Side-chain changes in a nanobody against an ASCH domain-containing protein

The target was an ASCH domain-containing protein from the TACK group, with this sequence: MPTFLAKKEVFIWLMQGKKTIDVRKGNPQRGGTIQFICGPHRLLLRVVETQSGRLSDVIRPDNFRQVIPSATSVDDAVAYLRRIYGVYDGVFTAYTVAP

The starting nanobody, numbered sequentially along its chain, was: QVQLQESGGGLVMTGGSLRLSCAVSGRISSIIFVAWFRQAPGKEREFVSGMFWSDGDTYSADSVKDRFTISRDKTKNTVYLQMNSLKPEDTAVYYCAAYARPPGTSGSGYRVSDYWGQGTQVTVSS

Predicted starting complex, target first:
Amino acid sequence: MPTFLAKKEVFIWLMQGKKTIDVRKGNPQRGGTIQFICGPHRLLLRVVETQSGRLSDVIRPDNFRQVIPSATSVDDAVAYLRRIYGVYDGVFTAYTVAP
Amino acid sequence: QVQLQESGGGLVMTGGSLRLSCAVSGRISSIIFVAWFRQAPGKEREFVSGMFWSDGDTYSADSVKDRFTISRDKTKNTVYLQMNSLKPEDTAVYYCAAYARPPGTSGSGYRVSDYWGQGTQVTVSS
């Protein structure tokens, strides 16, 4: 079962169901459930599907709000993730999640 | 399993203050996070401010974080939203919501269910 850290804002979006796609560095980790951790709090979400590629492949005009609900554009969502991941130019995996 | 009832809404002038209350009852021990949301006419419901129940840790939307404060009274199972420096754009129906563990779950990981109050109207006039 993959375990991902989430800052408060992201964890809240996941609980709300506004964020349904979580993007992480690397190839897909195996498992049908992800545990998200925010401090002492833990949330389980079911993995519906995964898509891997460059950051520009996994964040698109049709999905950027499910990745970063506060974003107003693809560029906005990418910038949000670049603040977390920096200049890493390898594989990202988008995990589509549901309760 | 969790019931929420908002109160304290009303009409207030720009620059004024208002305190909303949310009475929480039912399976209190299952609550993970309590939050205020708001919905203006023709807009989507948006997050305002929330509190993790176990440790009281809070988070507020950027648009309100300098003006609104979430708090609670543990003895009354009541959550508050103190709204200061109100603006016309704060006009909305305010909802209290709770995110809680389903019955029969415990341990390190859990799924969540959400429960909602009926809302209270806040109108900020110029």

All structures and binding effects described here were predicted by computation, and none was measured.

The first candidate changed the binder's phenylalanine 52 to lysine and tyrosine 99 to leucine. Phe52, in CDR2, had packed against target Lys8, Phe11, Met15 and His41, and Tyr99, in CDR3, against target Met15 and Gln16. Predicted binding strength was far lower than for the starting design, which remained the running best. No reliable pose emerged. A positive charge probably suited the largely nonpolar patch beside Lys8 poorly, although the two mutations could not be judged separately.

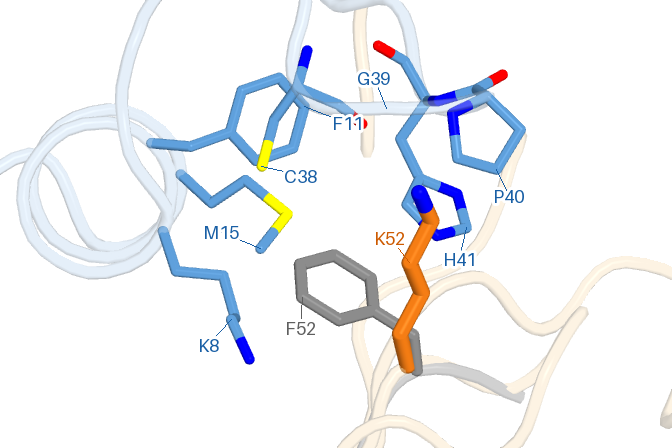
Phenylalanine 52 to lysine, laid onto the earlier pose near target Lys8, Phe11, Met15 and His41, with the old side chain gray, the new one orange and target residues blue. Only one of the repeated predictions is pictured each time, with dashes for its possible hydrogen bonds; the text counts only contacts that most of the models share.

The next candidate changed aspartate 57 to serine in CDR2, where the aspartate had formed a salt bridge with target Lys8. When it came to this mutation, modelled binding got worse. Serine only grazed the lysine, suggesting that a short, neutral side chain could not replace the charge pairing.

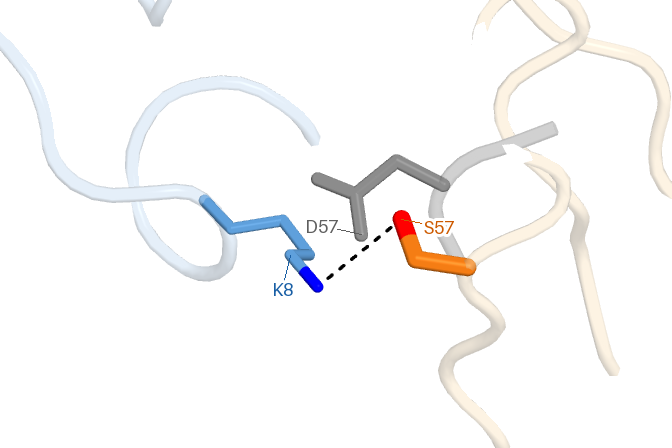
Aspartate 57 to serine beside target Lys8.

Tyrosine 99 to histidine was then paired with arginine 111 to threonine, both in CDR3. Tyr99 had rested on target Met15 and Gln16, while Arg111 had brushed target Thr33, Leu44, Arg46 and Pro99. Carrying these mutations, the binder was impaired in predicted binding relative to the running best. His99 kept both partners, and Thr111 brushed only Leu44 and Pro99. Either the smaller, more polar ring or the shorter reach at 111 might have been responsible.

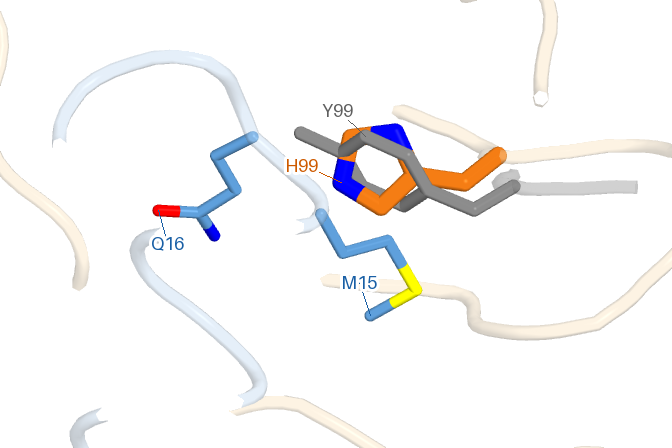
Tyrosine 99 to histidine beside target Met15 and Gln16.

Another candidate changed tyrosine 110 to methionine. This CDR3 tyrosine had packed against target Arg42 and made a backbone-to-backbone hydrogen bond with target Leu44. With methionine there, affinity was expected to decrease. Met110 made only glancing contact with target residues 42 to 44, and the hydrogen bond disappeared. Binder Ser108 settled against Arg42, but Phe52 lost target Met15. A flexible chain apparently held the loop against this strand less well than a flat ring.

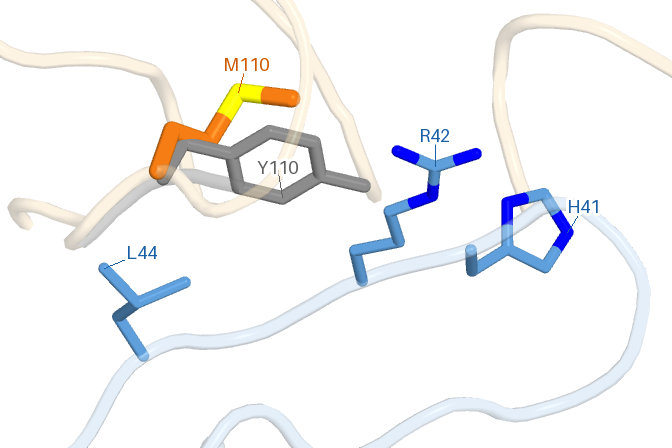
Tyrosine 110 to methionine near target His41, Arg42 and Leu44.

Tyrosine 110 to phenylalanine removed only the hydroxyl from the same residue lying on target Arg42. In this mutant, computed binding was diminished. The packing and the backbone bond to target Leu44 both survived, so the contacts did not explain the loss, though the comparison implied some role for the hydroxyl.

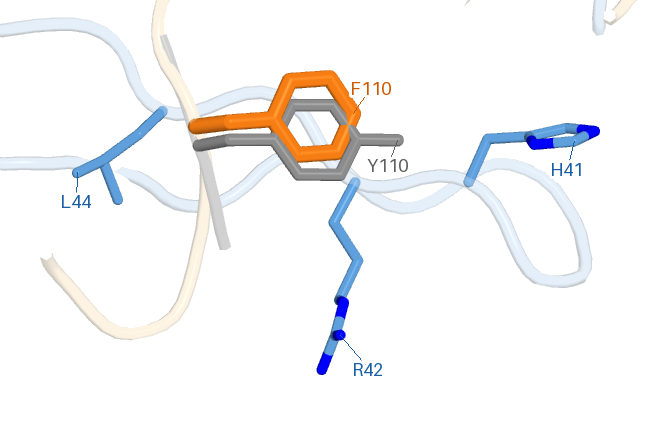
Tyrosine 110 to phenylalanine near target His41, Arg42 and Leu44.

Aspartate 57 to glutamine came next, with arginine 111 to methionine. These mutations replaced the charged partner of target Lys8 and the residue lightly touching the target around Leu44. Predicted binding strength was far below that of the running best, and the binder could not be placed with confidence. Loss of the salt bridge was a plausible cause, as with serine, but Met111 may have contributed.

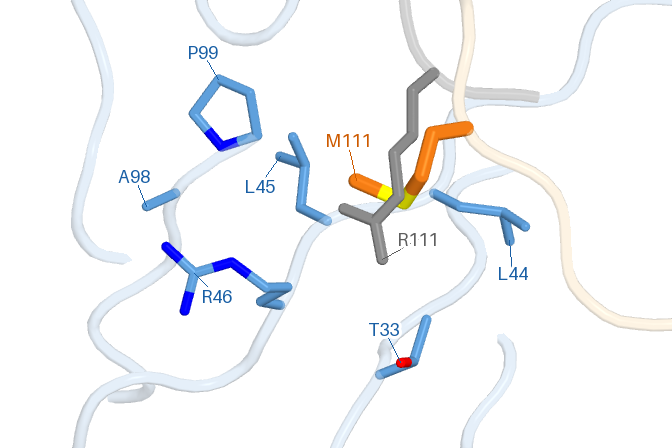
Arginine 111 to methionine near target Thr33, Leu44, Arg46 and Pro99.

One candidate combined threonine 58 to aspartate and tyrosine 59 to glutamate in CDR2 with serine 108 to glutamine in CDR3. Thr58 had made a backbone hydrogen bond to target Lys8. Tyr59 had packed against target Lys8, Glu9 and Ile12 and hydrogen-bonded to Glu9, while Ser108 had skimmed target Gln35 and Arg42. For this combination, modelled binding got much worse, with no dependable pose. Trading a ring for a negative charge beside Glu9 could have cost packing and added repulsion, although no mutation was isolated.

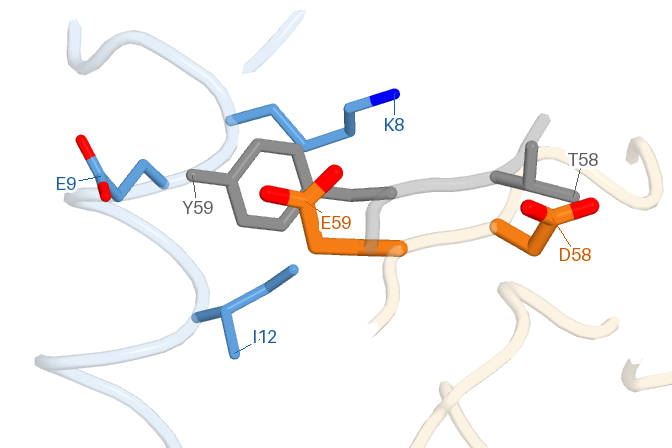
Tyrosine 59 to glutamate and threonine 58 to aspartate near target Lys8, Glu9 and Ile12.

The following candidate changed isoleucine 32 to valine in CDR1, and tyrosine 99 to phenylalanine and threonine 105 to serine in CDR3. Ile32 had grazed target Met15 and His41, Tyr99 had packed on target Met15 and Gln16, and Thr105 had no lasting contact. Carrying all three, the binder was improved in predicted binding and became the running best. Phe99 kept the tyrosine's partners, while Val32 and Ser105 made no steady contact. Binder Tyr110 gained a backbone bond with target Arg42, and Arg111 packed onto target Leu44. CDR3 seemed better seated along the strand, though no single mutation could be credited.

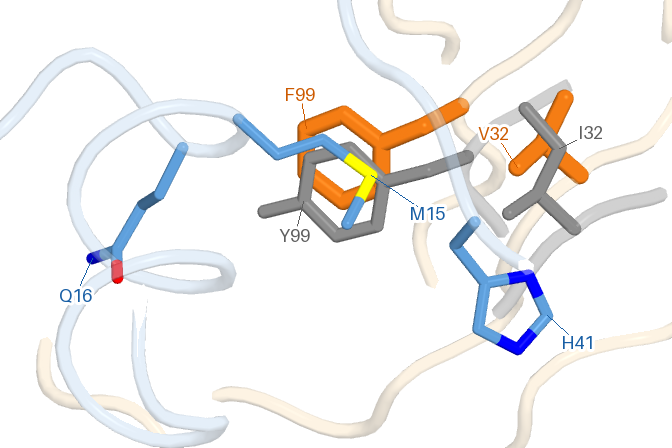
Tyrosine 99 to phenylalanine and isoleucine 32 to valine near target Met15, Gln16 and His41.

On this new background, phenylalanine 33 to valine altered a CDR1 residue that had covered target Ile12 and Met15. Affinity was expected to fall. Val33 reached only Ile12, and the pose shifted. Binder Val32 picked up Met15, Phe52 picked up Ile12, and binder Glu44 formed a salt bridge with target Arg65. However, the framework residues Phe37 and Phe47 lost target Gln16 and Ile12, respectively, and Phe99 lost Met15. The large ring had probably helped position its neighbors on the target helix.

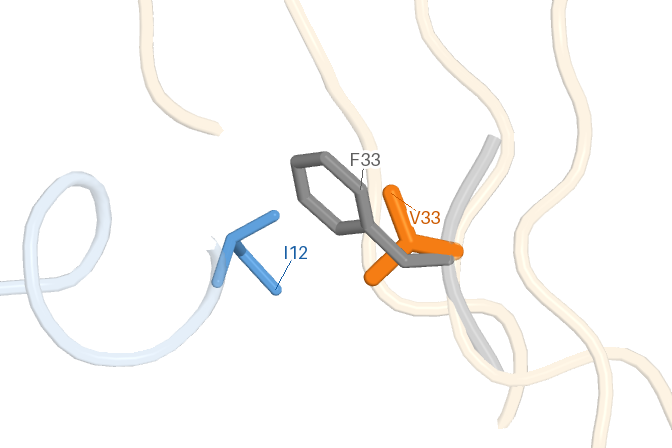
Phenylalanine 33 to valine beside target Ile12, with the old binder laid onto the new pose.

Phenylalanine 52 to leucine was next combined with serine 108 to glycine and tyrosine 110 to aspartate. Phe52 had packed on target Lys8, Phe11 and His41, and Ser108 had skimmed target Gln35 and Arg42. Tyr110 had lain across target residues 41 to 43, with backbone bonds to Arg42 and Leu44. In this mutant, computed binding was greatly diminished, and no trustworthy pose was found. Removing two interface rings at once probably cost too much packing, and glycine may have loosened the loop.

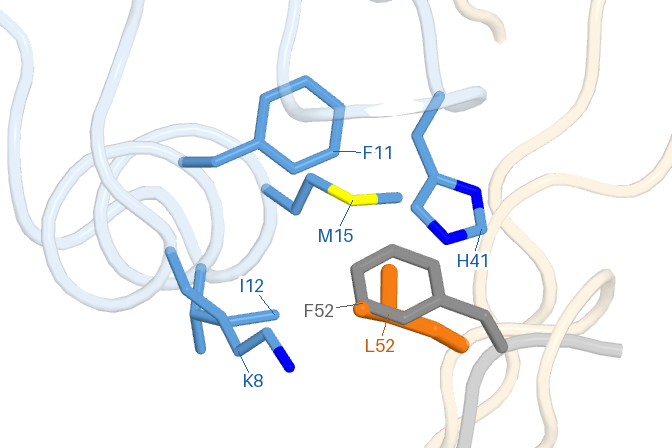
Phenylalanine 52 to leucine near target Lys8, Phe11, Ile12, Met15 and His41.

Proline 102 to alanine changed a CDR3 residue with no steady target contact. Predicted binding strength was higher than for the running best, and the mutation was carried forward. Ala102 also stayed clear of the target, but binder Val112 now packed against target Met15. Releasing proline's constraint on the backbone may have let the loop fit more closely.

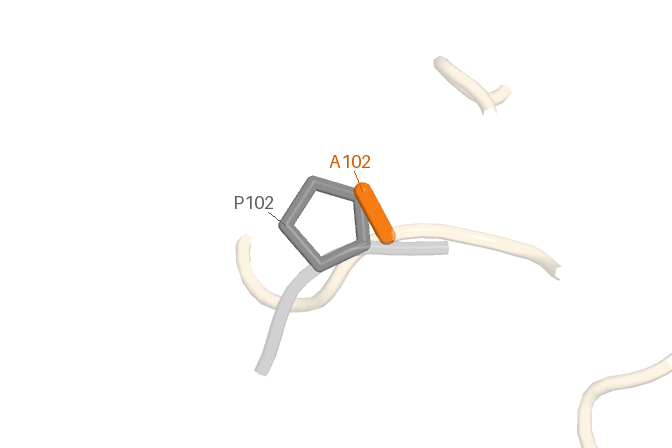
Proline 102 to alanine, with no target residue close enough to draw.

Aspartate 114 to serine altered another CDR3 position without a persistent target partner. When it came to this mutation, modelled binding stayed about where it was, and the running best was retained. Serine made no stable contact either, so the charge there appeared to matter little.

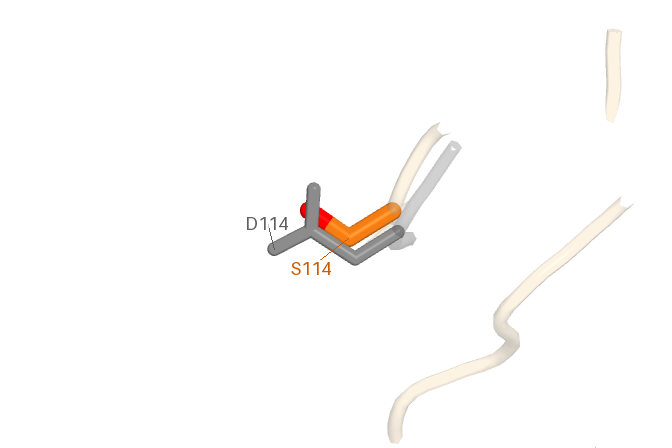
Aspartate 114 to serine, with no target residue near enough to show.

A further candidate changed phenylalanine 99 to tyrosine, restoring the original residue, and serine 113 to threonine in CDR3. Phe99 had packed on target Met15 and Gln16, whereas Ser113 had no regular contact. Carrying this pair, the binder was improved in predicted binding and became the running best. Tyr99 kept the same partners, Thr113 stayed off the target, and binder Thr58 regained its backbone bond to target Lys8. The contacts did not reveal which mutation helped. Since both rings had now appeared at 99 in improved candidates, either seemed acceptable.

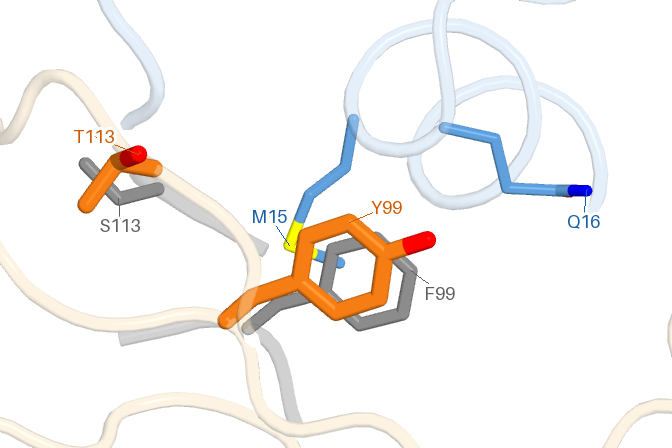
Phenylalanine 99 to tyrosine and serine 113 to threonine, with target Met15 and Gln16.

Tyrosine 110 to alanine then removed the ring that had packed on target Arg42 and Leu43, at a residue whose backbone bonded to target Arg42 and Leu44. Affinity was expected to decrease sharply. Only the bond to Leu44 remained. The side chain probably both supplied packing and held the backbone in position to pair with the strand.

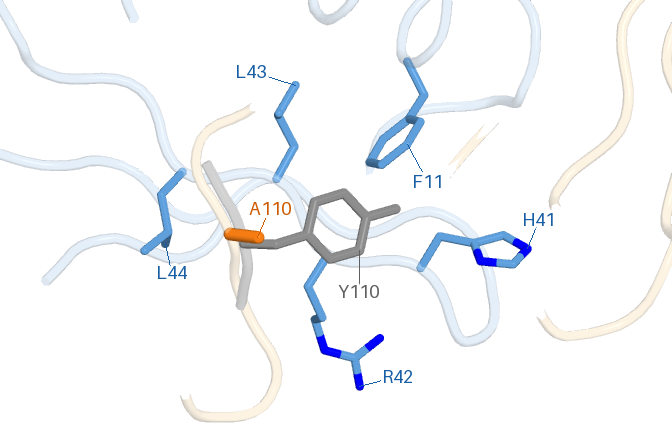
Tyrosine 110 to alanine near target Phe11, His41, Arg42, Leu43 and Leu44.

Phenylalanine 52 to aspartate was tried with tyrosine 110 to arginine. The former ring had contacted target Lys8, Phe11 and His41, and the latter had anchored the binder along target residues 42 to 44. In this mutant, computed binding was severely diminished, and the pose was uncertain. Either charge could have been costly, since aspartate faced a partly nonpolar patch and arginine would have approached target Arg42.

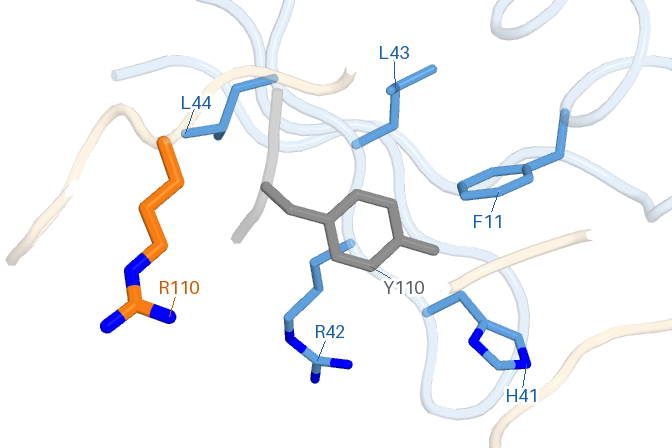
Tyrosine 110 to arginine, laid onto the earlier pose near target Phe11, His41, Arg42, Leu43 and Leu44.

Aspartate 57 to glutamate was paired with tyrosine 59 to phenylalanine. Asp57 had formed the salt bridge with target Lys8, and Tyr59 had packed on target Lys8, Glu9 and Ile12 while hydrogen-bonding to Glu9. Predicted binding strength was lower than for the running best. Glu57 kept the salt bridge and added packing on Lys8, and Phe59 kept its packing but lost the hydrogen bond. The missing hydroxyl was the likelier cause, although the longer acid could not be excluded.

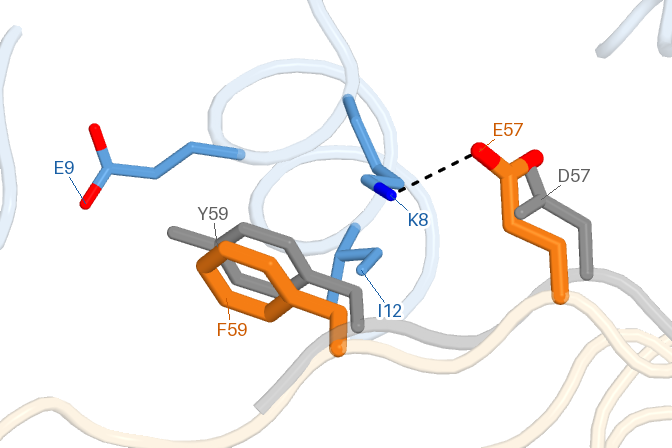
Tyrosine 59 to phenylalanine and aspartate 57 to glutamate near target Lys8, Glu9 and Ile12.

The best design overall carried isoleucine 32 to valine, proline 102 to alanine, threonine 105 to serine and serine 113 to threonine. It had a confidently modelled interface and was predicted to bind far better than the start. Its sequence was: QVQLQESGGGLVMTGGSLRLSCAVSGRISSIVFVAWFRQAPGKEREFVSGMFWSDGDTYSADSVKDRFTISRDKTKNTVYLQMNSLKPEDTAVYYCAAYARAPGSSGSGYRVTDYWGQGTQVTVSS

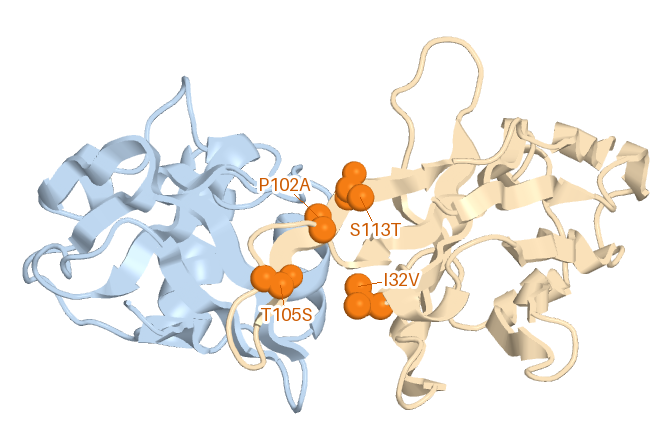
The final complex, with the target pale blue, the binder pale orange and side chains differing from the start as orange spheres.

The predictions favored a binder that covered the target helix from Lys8 to Gln16 with aromatic rings, namely Phe33, Phe37, Phe47, Phe52, Tyr59 and tyrosine or phenylalanine at 99. They favored an acid at 57 to pair with target Lys8, supported by the backbone bond from Thr58, and a hydroxyl at 59 for target Glu9. Along the target strand from Arg42 to Leu44, they favored tyrosine at 110 over every replacement tried, with Arg111 and Val112 packing alongside.

The changes to avoid, on these predictions, were shrinking the rings at 33 or 110, neutralizing position 57 and, on evidence from combined mutations only, placing charges at 52, 59 or 110. None of the four retained substitutions touched the target steadily, so the predictions favored keeping the main contact residues and making modest changes in the loops around them.